Mutating a minibinder against a Helicobacter purine nucleoside phosphorylase

The target is purine nucleoside phosphorylase from an unclassified Helicobacter.

Target sequence: MFKNSKDLKLFKNECVDFTVSDASLDTSSEEERESVLKLFGDRKLYSLKQVHGDKILDTKDMKKDEVYEADGIYSSDPKVVSLIRMADCSGVLLYAKDIKAYTVVHAGRVGALKGIVSKAINLLVAKGAKKEALLAYITPHIRWCNYEVGSEIYEKASEFCKVINSKFYFDLEACIRKQLEVLEANHIYYEQADTFSSENLFSYRRDKTTKRFGIFCAIRS

Starting binder sequence: MTMEEFDEKLEENRKNLYKSALKYWRAAKKAKEEHPEDAEFYDEMIKEFKKIVDYYSDAGEDN

A model of the two together, with the target as the first chain:
Amino acid sequence: MFKNSKDLKLFKNECVDFTVSDASLDTSSEEERESVLKLFGDRKLYSLKQVHGDKILDTKDMKKDEVYEADGIYSSDPKVVSLIRMADCSGVLLYAKDIKAYTVVHAGRVGALKGIVSKAINLLVAKGAKKEALLAYITPHIRWCNYEVGSEIYEKASEFCKVINSKFYFDLEACIRKQLEVLEANHIYYEQADTFSSENLFSYRRDKTTKRFGIFCAIRS
Amino acid sequence: MTMEEFDEKLEENRKNLYKSALKYWRAAKKAKEEHPEDAEFYDEMIKEFKKIVDYYSDAGEDN
Repeated sequence: MFKNSKDLKLFKNECVDFTVSDASLDTSSEEERESVLKLFGDRKLYSLKQVHGDKILDTKDMKKDEVYEADGIYSSDPKVVSLIRMADCSGVLLYAKDIKAYTVVHAGRVGALKGIVSKAINLLVAKGAKKEALLAYITPHIRWCNYEVGSEIYEKASEFCKVINSKFYFDLEACIRKQLEVLEANHIYYEQADTFSSENLFSYRRDKTTKRFGIFCAIRS
Repeated sequence: MTMEEFDEKLEENRKNLYKSALKYWRAAKKAKEEHPEDAEFYDEMIKEFKKIVDYYSDAGEDN
């Protein structure tokens, strides 16, 4: 395991539990992820077919037998555990302590540029949360120095690119940070690990792997 | 998995992250020496990985 919410001062006394897995198991495998799911008791697992979009679904609108194409999950249901999977893209958890609800989103380059993190904030506010009551956790992701992109990406997203020696590098974290500016700075926890250089995390850019680590989130009743 | 087993894996994970970050920081310093034409990039990479090294270097931090 990479991280547990109990190990973070910001989250340990809150009614949200989350666990971030590592490269010891593939969270795309139902069999392999069972050891993490045991930490969440008999909660029902919700996961997505992630498509690098900006769609966020409420678990109350999701059916057991259906596959949903989306990149974020909202829940306030203590009987639910939600999973977002990653290998270079970031997971972003937003917890609203005043309403005891969360969003967890898949924030890759495309989704982050579409504003999925801002959309998640706005969804929690629409549910009654105050922005001052939002806490955020940002999972390990690819760092800019390992994320070279082409000129077409630079042309679309130059604000979030670094240019060095005529090469372009996408700063995913800068894009996420921009959307989190409306939160209190001391309410945000950024993981420092770079997925590309960390052998204990999956990285698509490094290995072209289909394997994913994940963030598992639940509300404590 | 027991909570004791979970805590052991977290500390092992921190040590592995430190080791990986240190490896890349040292590799960036060596690459700068070998490729001075790219020094601007390697200076930025050194800075980035120094932050990561410092973050994970605290062997006494349990939480």

Every structure and effect described here is a computed prediction, and none comes from a binding measurement.

Q: The starting binder is the first template, meaning the best design so far. What happens on mutating its phenylalanine 41 to valine?

A: Predicted binding is greatly reduced, and the template stays. In the binder's second helix, Phe41 rests against the target's Cys145, Ile164 and Tyr169. With valine, no reliable bound arrangement emerges, probably because the short side chain cannot fill the space the ring occupied.

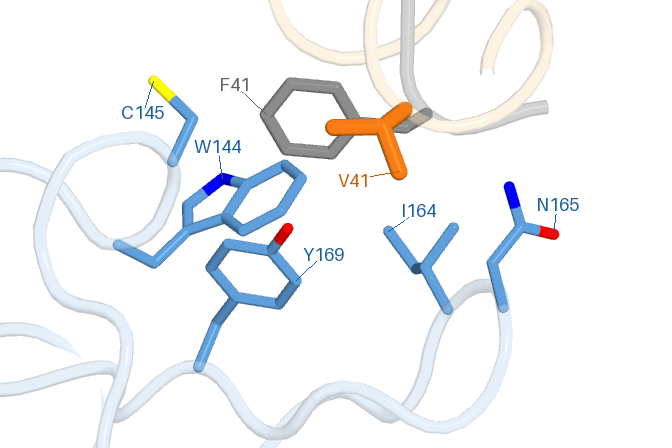
Phenylalanine 41 to valine, with the old side chain gray, the new one orange, and target residues Trp144, Cys145, Ile164, Asn165 and Tyr169 blue. The close-ups each come from a single predicted structure, whose polar contacts are dashed; some don't hold up in repeat predictions, and the text doesn't count them.

Q: What does lysine 51 to arginine do in the same helix?

A: The predicted effect is positive, and this design becomes the template. Lys51 has no lasting contact with the target, whereas arginine hydrogen-bonds to the target's Gln192. That bond seems to outweigh both the like charge of the target's Arg143 nearby and the loss of a hydrogen bond from binder Glu48 to target Trp144.

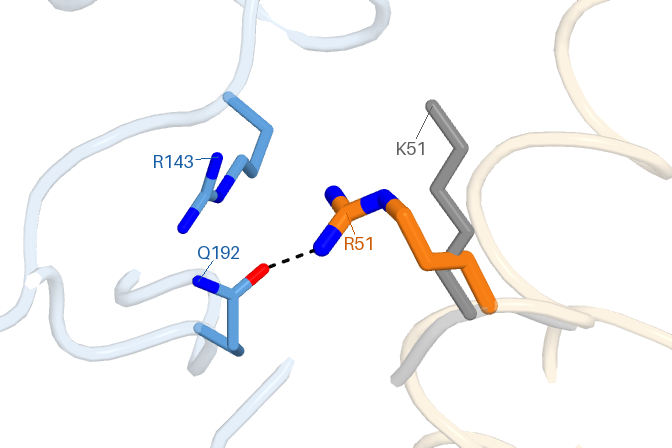
Lysine 51 to arginine, beside target Arg143 and Gln192.

Q: How does a design with glutamate 40 to phenylalanine fare?

A: Its predicted effect is strongly negative. Both side chains lie against the target's Ile164, but the neighbouring binder Phe41 now loses target Trp144 and Cys145. The bulky ring may disturb that packing, and a new contact between binder Leu10 and target Met1 does not compensate.

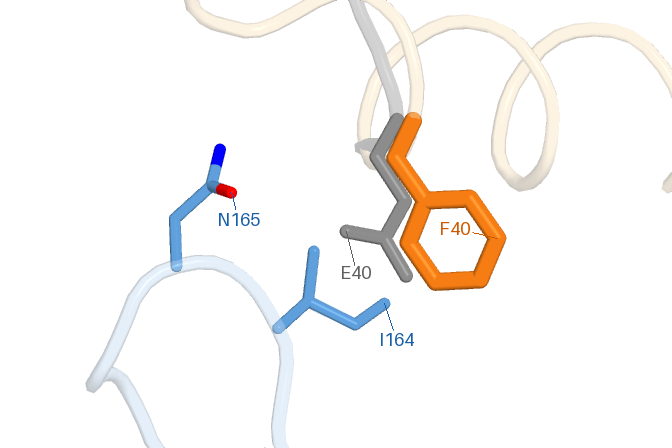
Glutamate 40 to phenylalanine, near target Ile164 and Asn165.

Q: What follows from tyrosine 56 to phenylalanine, late in the second helix?

A: Predicted binding is reduced. Tyr56 sits against the target's Gln192 and Ala193 and hydrogen-bonds to the Ala193 backbone. Phenylalanine keeps only the packing with Ala193, which suggests that the hydroxyl helps seat the ring.

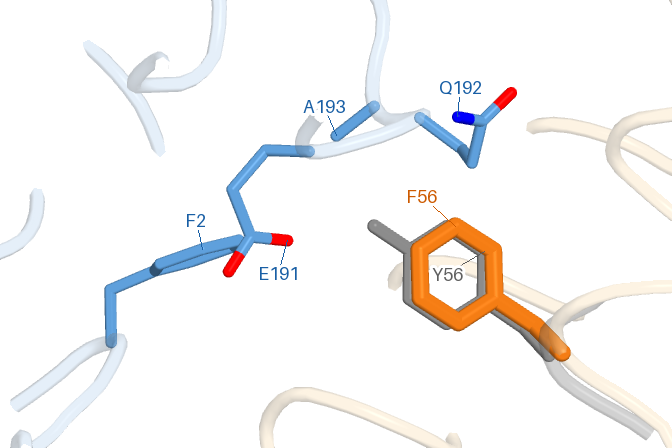
Tyrosine 56 to phenylalanine, among target Phe2, Glu191, Gln192 and Ala193.

Q: And tyrosine 56 to isoleucine?

A: Here predicted binding is sharply reduced, and the binder has no dependable placement. Isoleucine offers the target's Gln192 and Ala193 neither a hydroxyl nor a flat ring. Since phenylalanine costs less, both features appear to contribute.

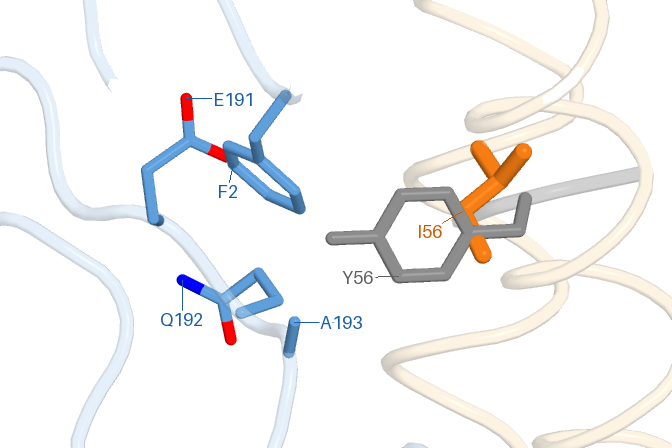
Tyrosine 56 to isoleucine, with target Phe2, Glu191, Gln192 and Ala193.

Q: What comes of glutamate 48 to alanine, midway along the second helix?

A: The predicted effect is strongly negative, with no credible complex. In the template, Glu48 only grazes the target's Arg143, Trp144 and Cys145, which hardly explains such a loss. It does form a salt bridge with Arg143 in the starting design, so its negative charge may matter.

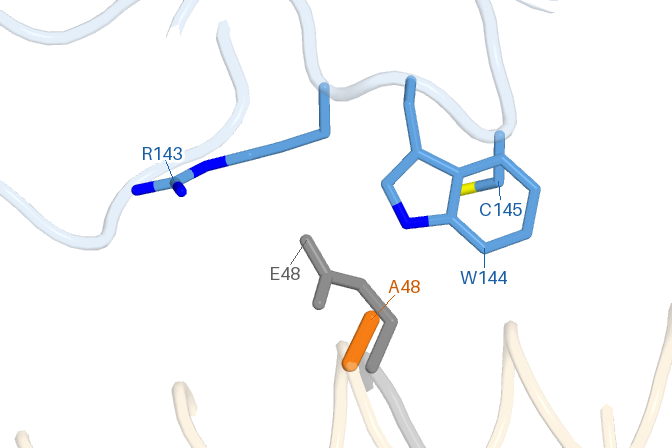
Glutamate 48 to alanine, facing target Arg143, Trp144 and Cys145.

Q: How does glutamate 48 to tyrosine compare with the template?

A: Predicted binding is greatly reduced, again without a trustworthy placement. A small and a large replacement both fare badly, and both remove the charge. One possible reading is that glutamate eases the repulsion between binder Arg51 and target Arg143.

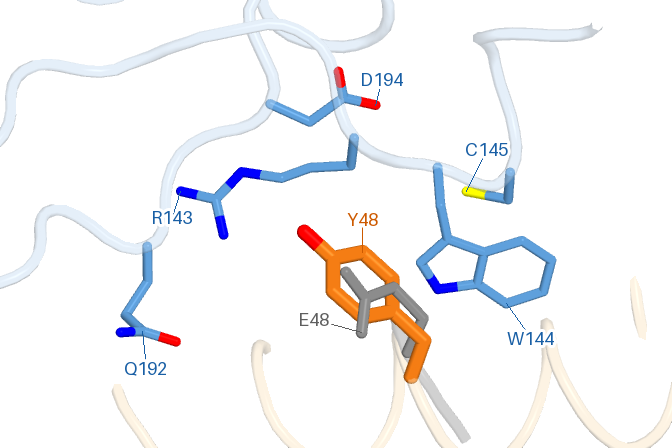
Glutamate 48 to tyrosine, near target Arg143, Trp144, Cys145, Gln192 and Asp194.

Q: What is the result of phenylalanine 41 to leucine?

A: The predicted effect is negative, though milder than with valine. Leucine keeps the target's Ile164 and Tyr169 but misses Trp144 and Cys145, even as binder Met45 picks up Cys145. The order of phenylalanine, leucine and valine suggests that this hydrophobic patch needs a large side chain to span it.

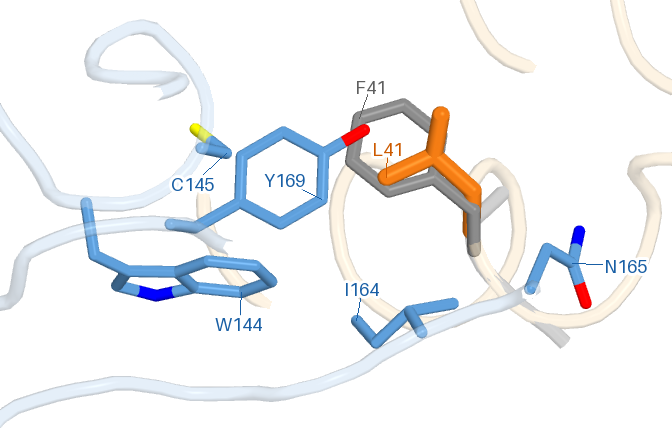
Phenylalanine 41 to leucine, against target Trp144, Cys145, Ile164, Asn165 and Tyr169.

Q: What about glutamate 40 to lysine?

A: Predicted binding is essentially unchanged, so the template stays. Lysine only brushes the target's Ile164 and Asn165, where glutamate rested on Ile164. Binder Asp38 loses a hydrogen bond to target Asn165 and binder Phe41 loses target Trp144, while binder Glu48 gains target Cys145. The sign of the charge at position 40 seems unimportant.

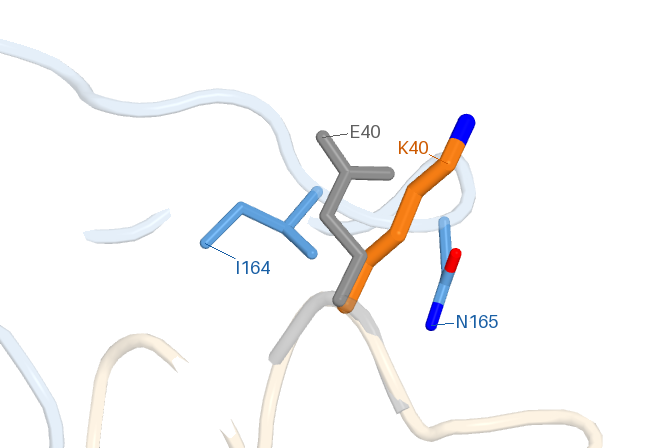
Glutamate 40 to lysine, beside target Ile164 and Asn165.

Q: In the first helix, what does leucine 17 to lysine do?

A: It has a large negative predicted effect. Leu17 nestles against the target's Phe2, Ala193 and Asn200, while the lysine design finds no convincing way to dock. Burying a charge against this largely nonpolar spot is probably costly.

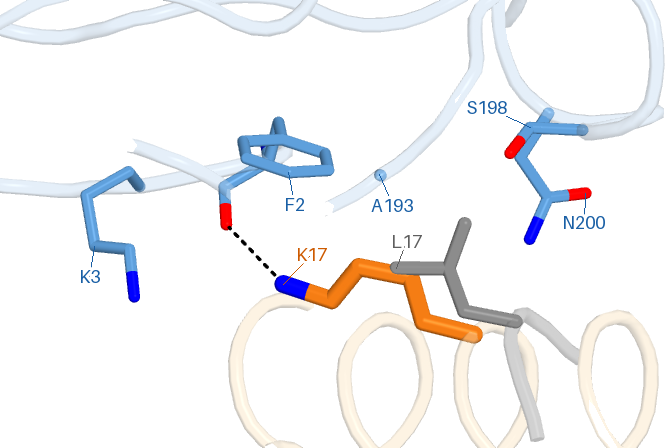
Leucine 17 to lysine, among target Phe2, Lys3, Ala193, Ser198 and Asn200.

Q: How does isoleucine 52 to arginine turn out, in the second helix?

A: Predicted binding is much reduced, and the binder shifts. Ile52 makes only slight contact with the target's Gln192 and Asp194. Arginine forms a salt bridge with target Glu173 but approaches the like charges of Arg143 and Arg177. Binder Phe49 loses target Cys145, which binder Met45 gains, and binder Tyr56 loses its packing on target Gln192 and Ala193. Repulsion and lost packing likely outweigh the bridge.

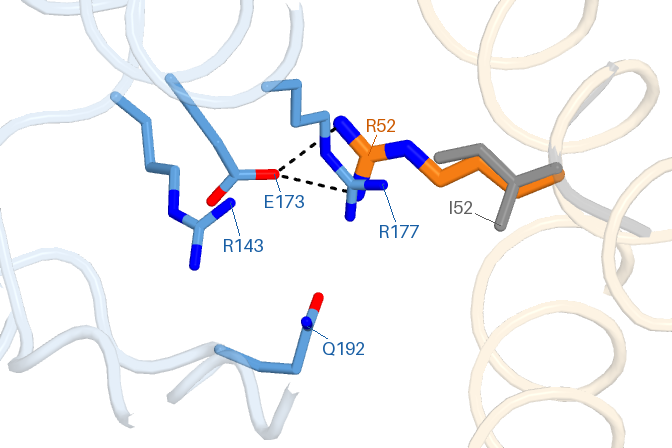
Isoleucine 52 to arginine, with the old binder laid onto the new pose, near target Arg143, Glu173, Arg177 and Gln192.

Q: What happens with glutamate 40 to leucine?

A: The predicted effect is neutral. Like lysine, leucine just skims the target's Ile164 and Asn165, and the same contacts of binder Asp38 and Phe41 lapse. Binder Phe6 gains target Thr19. Since leucine is tolerated, phenylalanine's cost here more likely comes from bulk than from hydrophobicity.

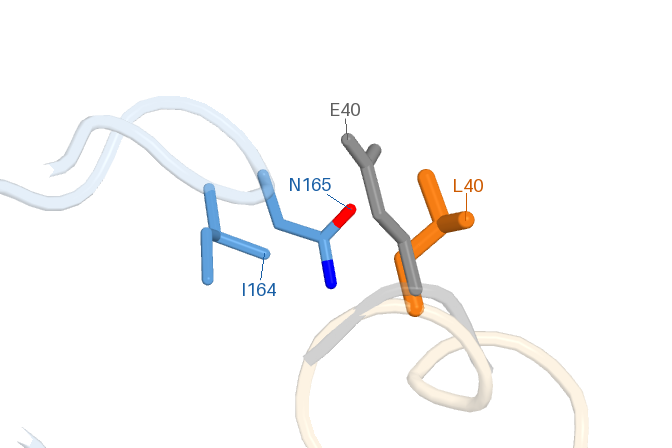
Glutamate 40 to leucine, next to target Ile164 and Asn165.

Q: What does aspartate 38 to leucine do in the loop between the helices?

A: It leaves predicted binding about the same. Aspartate's hydrogen bond to the target's Asn165 gives way to a glancing touch. Binder Phe41 loses target Trp144, and binder Leu10 gains target Met1. The hydrogen bond appears dispensable, as the lysine and leucine designs at position 40 also suggest.

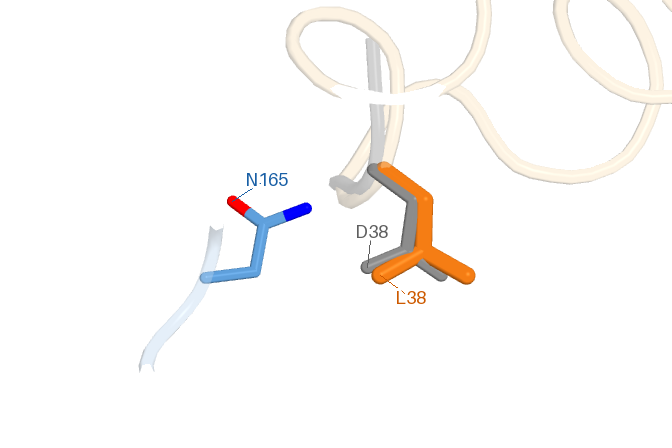
Aspartate 38 to leucine, beside target Asn165.

Q: And glutamate 44 to glutamine, in the second helix?

A: Predicted binding is practically unchanged. Glutamine lies against the target's Trp144 and Ile164 just as glutamate does, and binder Leu10 gains target Met1. The two side chains have similar shapes, so this contact probably depends on shape more than charge.

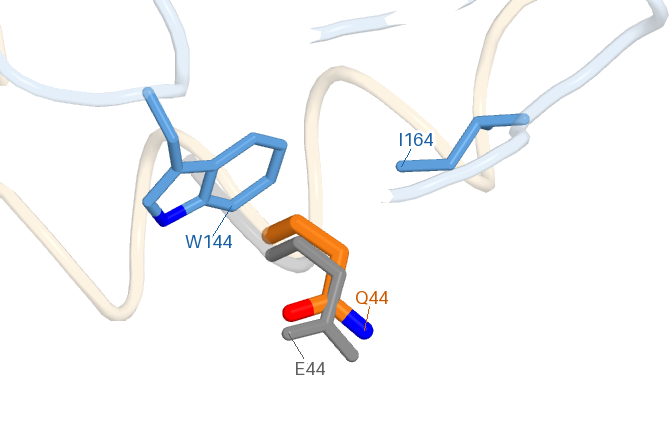
Glutamate 44 to glutamine, against target Trp144 and Ile164.

Q: What comes of asparagine 63 to valine, at the binder's C-terminus?

A: There is no clear predicted effect, and the template still carries only Arg51 as a change. Asn63 scarcely reaches the target's Leu8 and Tyr189, and valine holds no consistent contact. Binder Phe41 again loses target Trp144 without apparent cost. The tail seems to contribute little.

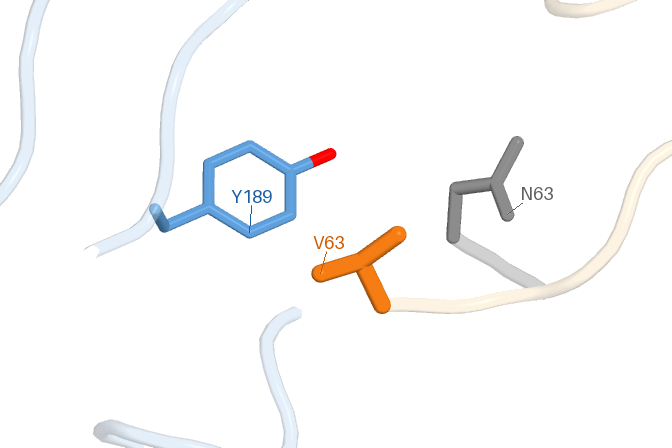
Asparagine 63 to valine, near target Tyr189.

Q: How does tyrosine 55 to phenylalanine fare, late in the second helix?

A: Predicted binding is improved, and this design becomes the template. Tyr55 hydrogen-bonds to the target's Tyr189, whereas phenylalanine packs against it, and both contact target Gln192. Binder Tyr56 gains a hydrogen bond to target Glu191, while binder Ile52 and Leu10 gain target Gln192 and Met1, respectively. Removing the hydroxyl may let the helix settle closer, although the same change next door at position 56 is unfavorable.

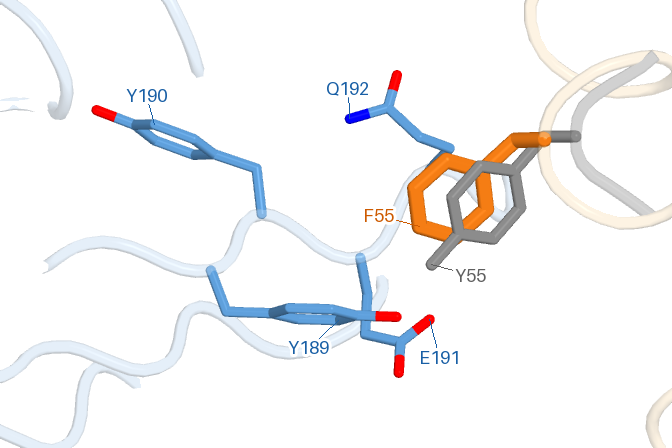
Tyrosine 55 to phenylalanine, beside target Tyr189, Tyr190, Glu191 and Gln192.

Q: What follows from phenylalanine 6 to isoleucine, early in the first helix?

A: Predicted binding stays much the same, and the mutation is not kept. Phe6 rests on the target's Met1 and Asn4, while isoleucine keeps Met1 and trades Asn4 for Leu39. A hydrophobic side chain without a ring apparently serves equally well.

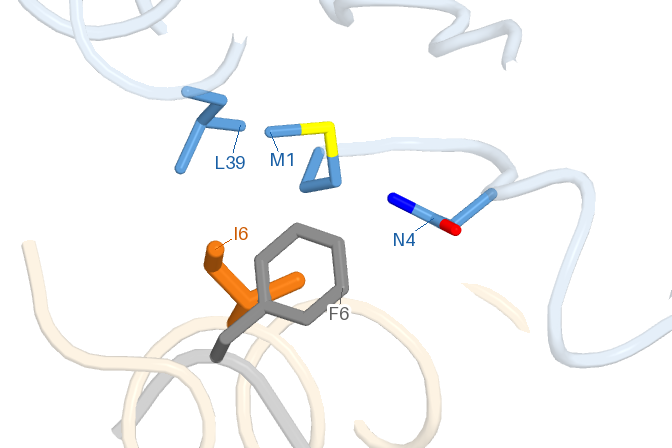
Phenylalanine 6 to isoleucine, near target Met1, Asn4 and Leu39.

Q: What does leucine 17 to phenylalanine do?

A: The predicted effect is positive, and the mutation is kept. In this template Leu17 contacts the target's Phe2 and Ala193, and the ring extends that to Ser198, Asn200 and Leu201. Binder Asn13 gains target Asp22, binder Asn16 gains target Asn200, and binder Ser20 hydrogen-bonds to the backbone of target Ser197. Fuller packing seems to outweigh losing binder Glu48's salt bridge with target Arg143 and binder Ile52's contact with target Gln192.

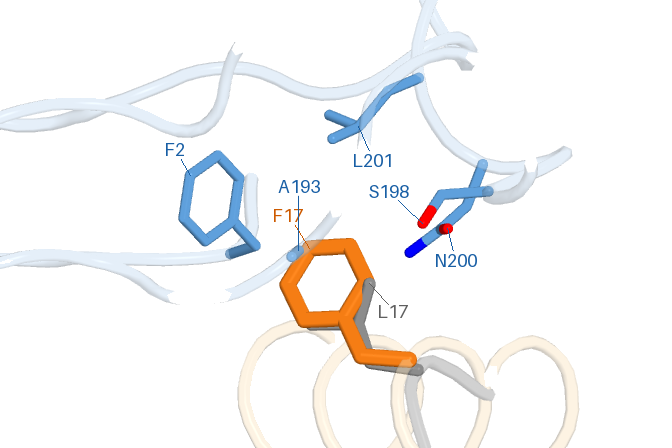
Leucine 17 to phenylalanine, among target Phe2, Ala193, Ser198, Asn200 and Leu201.

The best design overall combines lysine 51 to arginine, tyrosine 55 to phenylalanine and leucine 17 to phenylalanine. Its predicted binding is greatly improved over the start, and its interface is modelled with confidence.

Final binder sequence: MTMEEFDEKLEENRKNFYKSALKYWRAAKKAKEEHPEDAEFYDEMIKEFKRIVDFYSDAGEDN

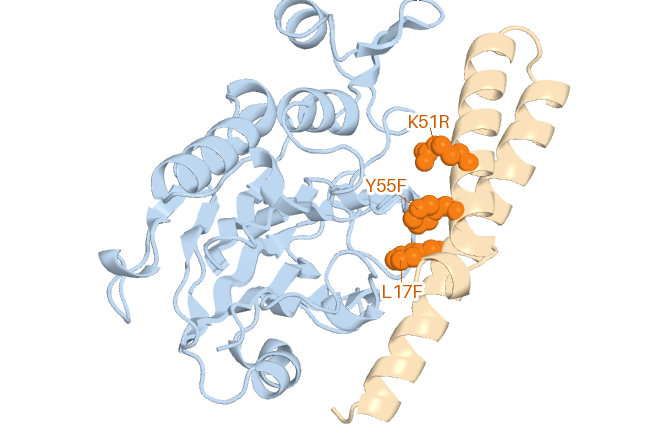
The whole final complex, with the target pale blue, the binder pale orange and the side chains that differ from the start as orange spheres.

Against this target, the predictions favor aromatic side chains at the main packing sites. Binder Phe17 fills the space by target Phe2, Ala193 and Leu201, binder Phe41 spans target Cys145, Ile164 and Tyr169, and binder Phe55 lies against target Tyr189 and Gln192. Binder position 56 does best as tyrosine, hydrogen-bonding to the target loop from Glu191 to Ala193, and position 51 as arginine, reaching target Gln192. Glutamate is favored at binder position 48, although its contacts do not fully explain why.

Binder positions 6, 38, 44 and 63 tolerate the mutations tried, and position 40 accepts lysine or leucine. The predictions argue against smaller side chains at 41 or 56, lysine at 17, a bulky ring at 40, and arginine at 52, where it meets the target's own arginines.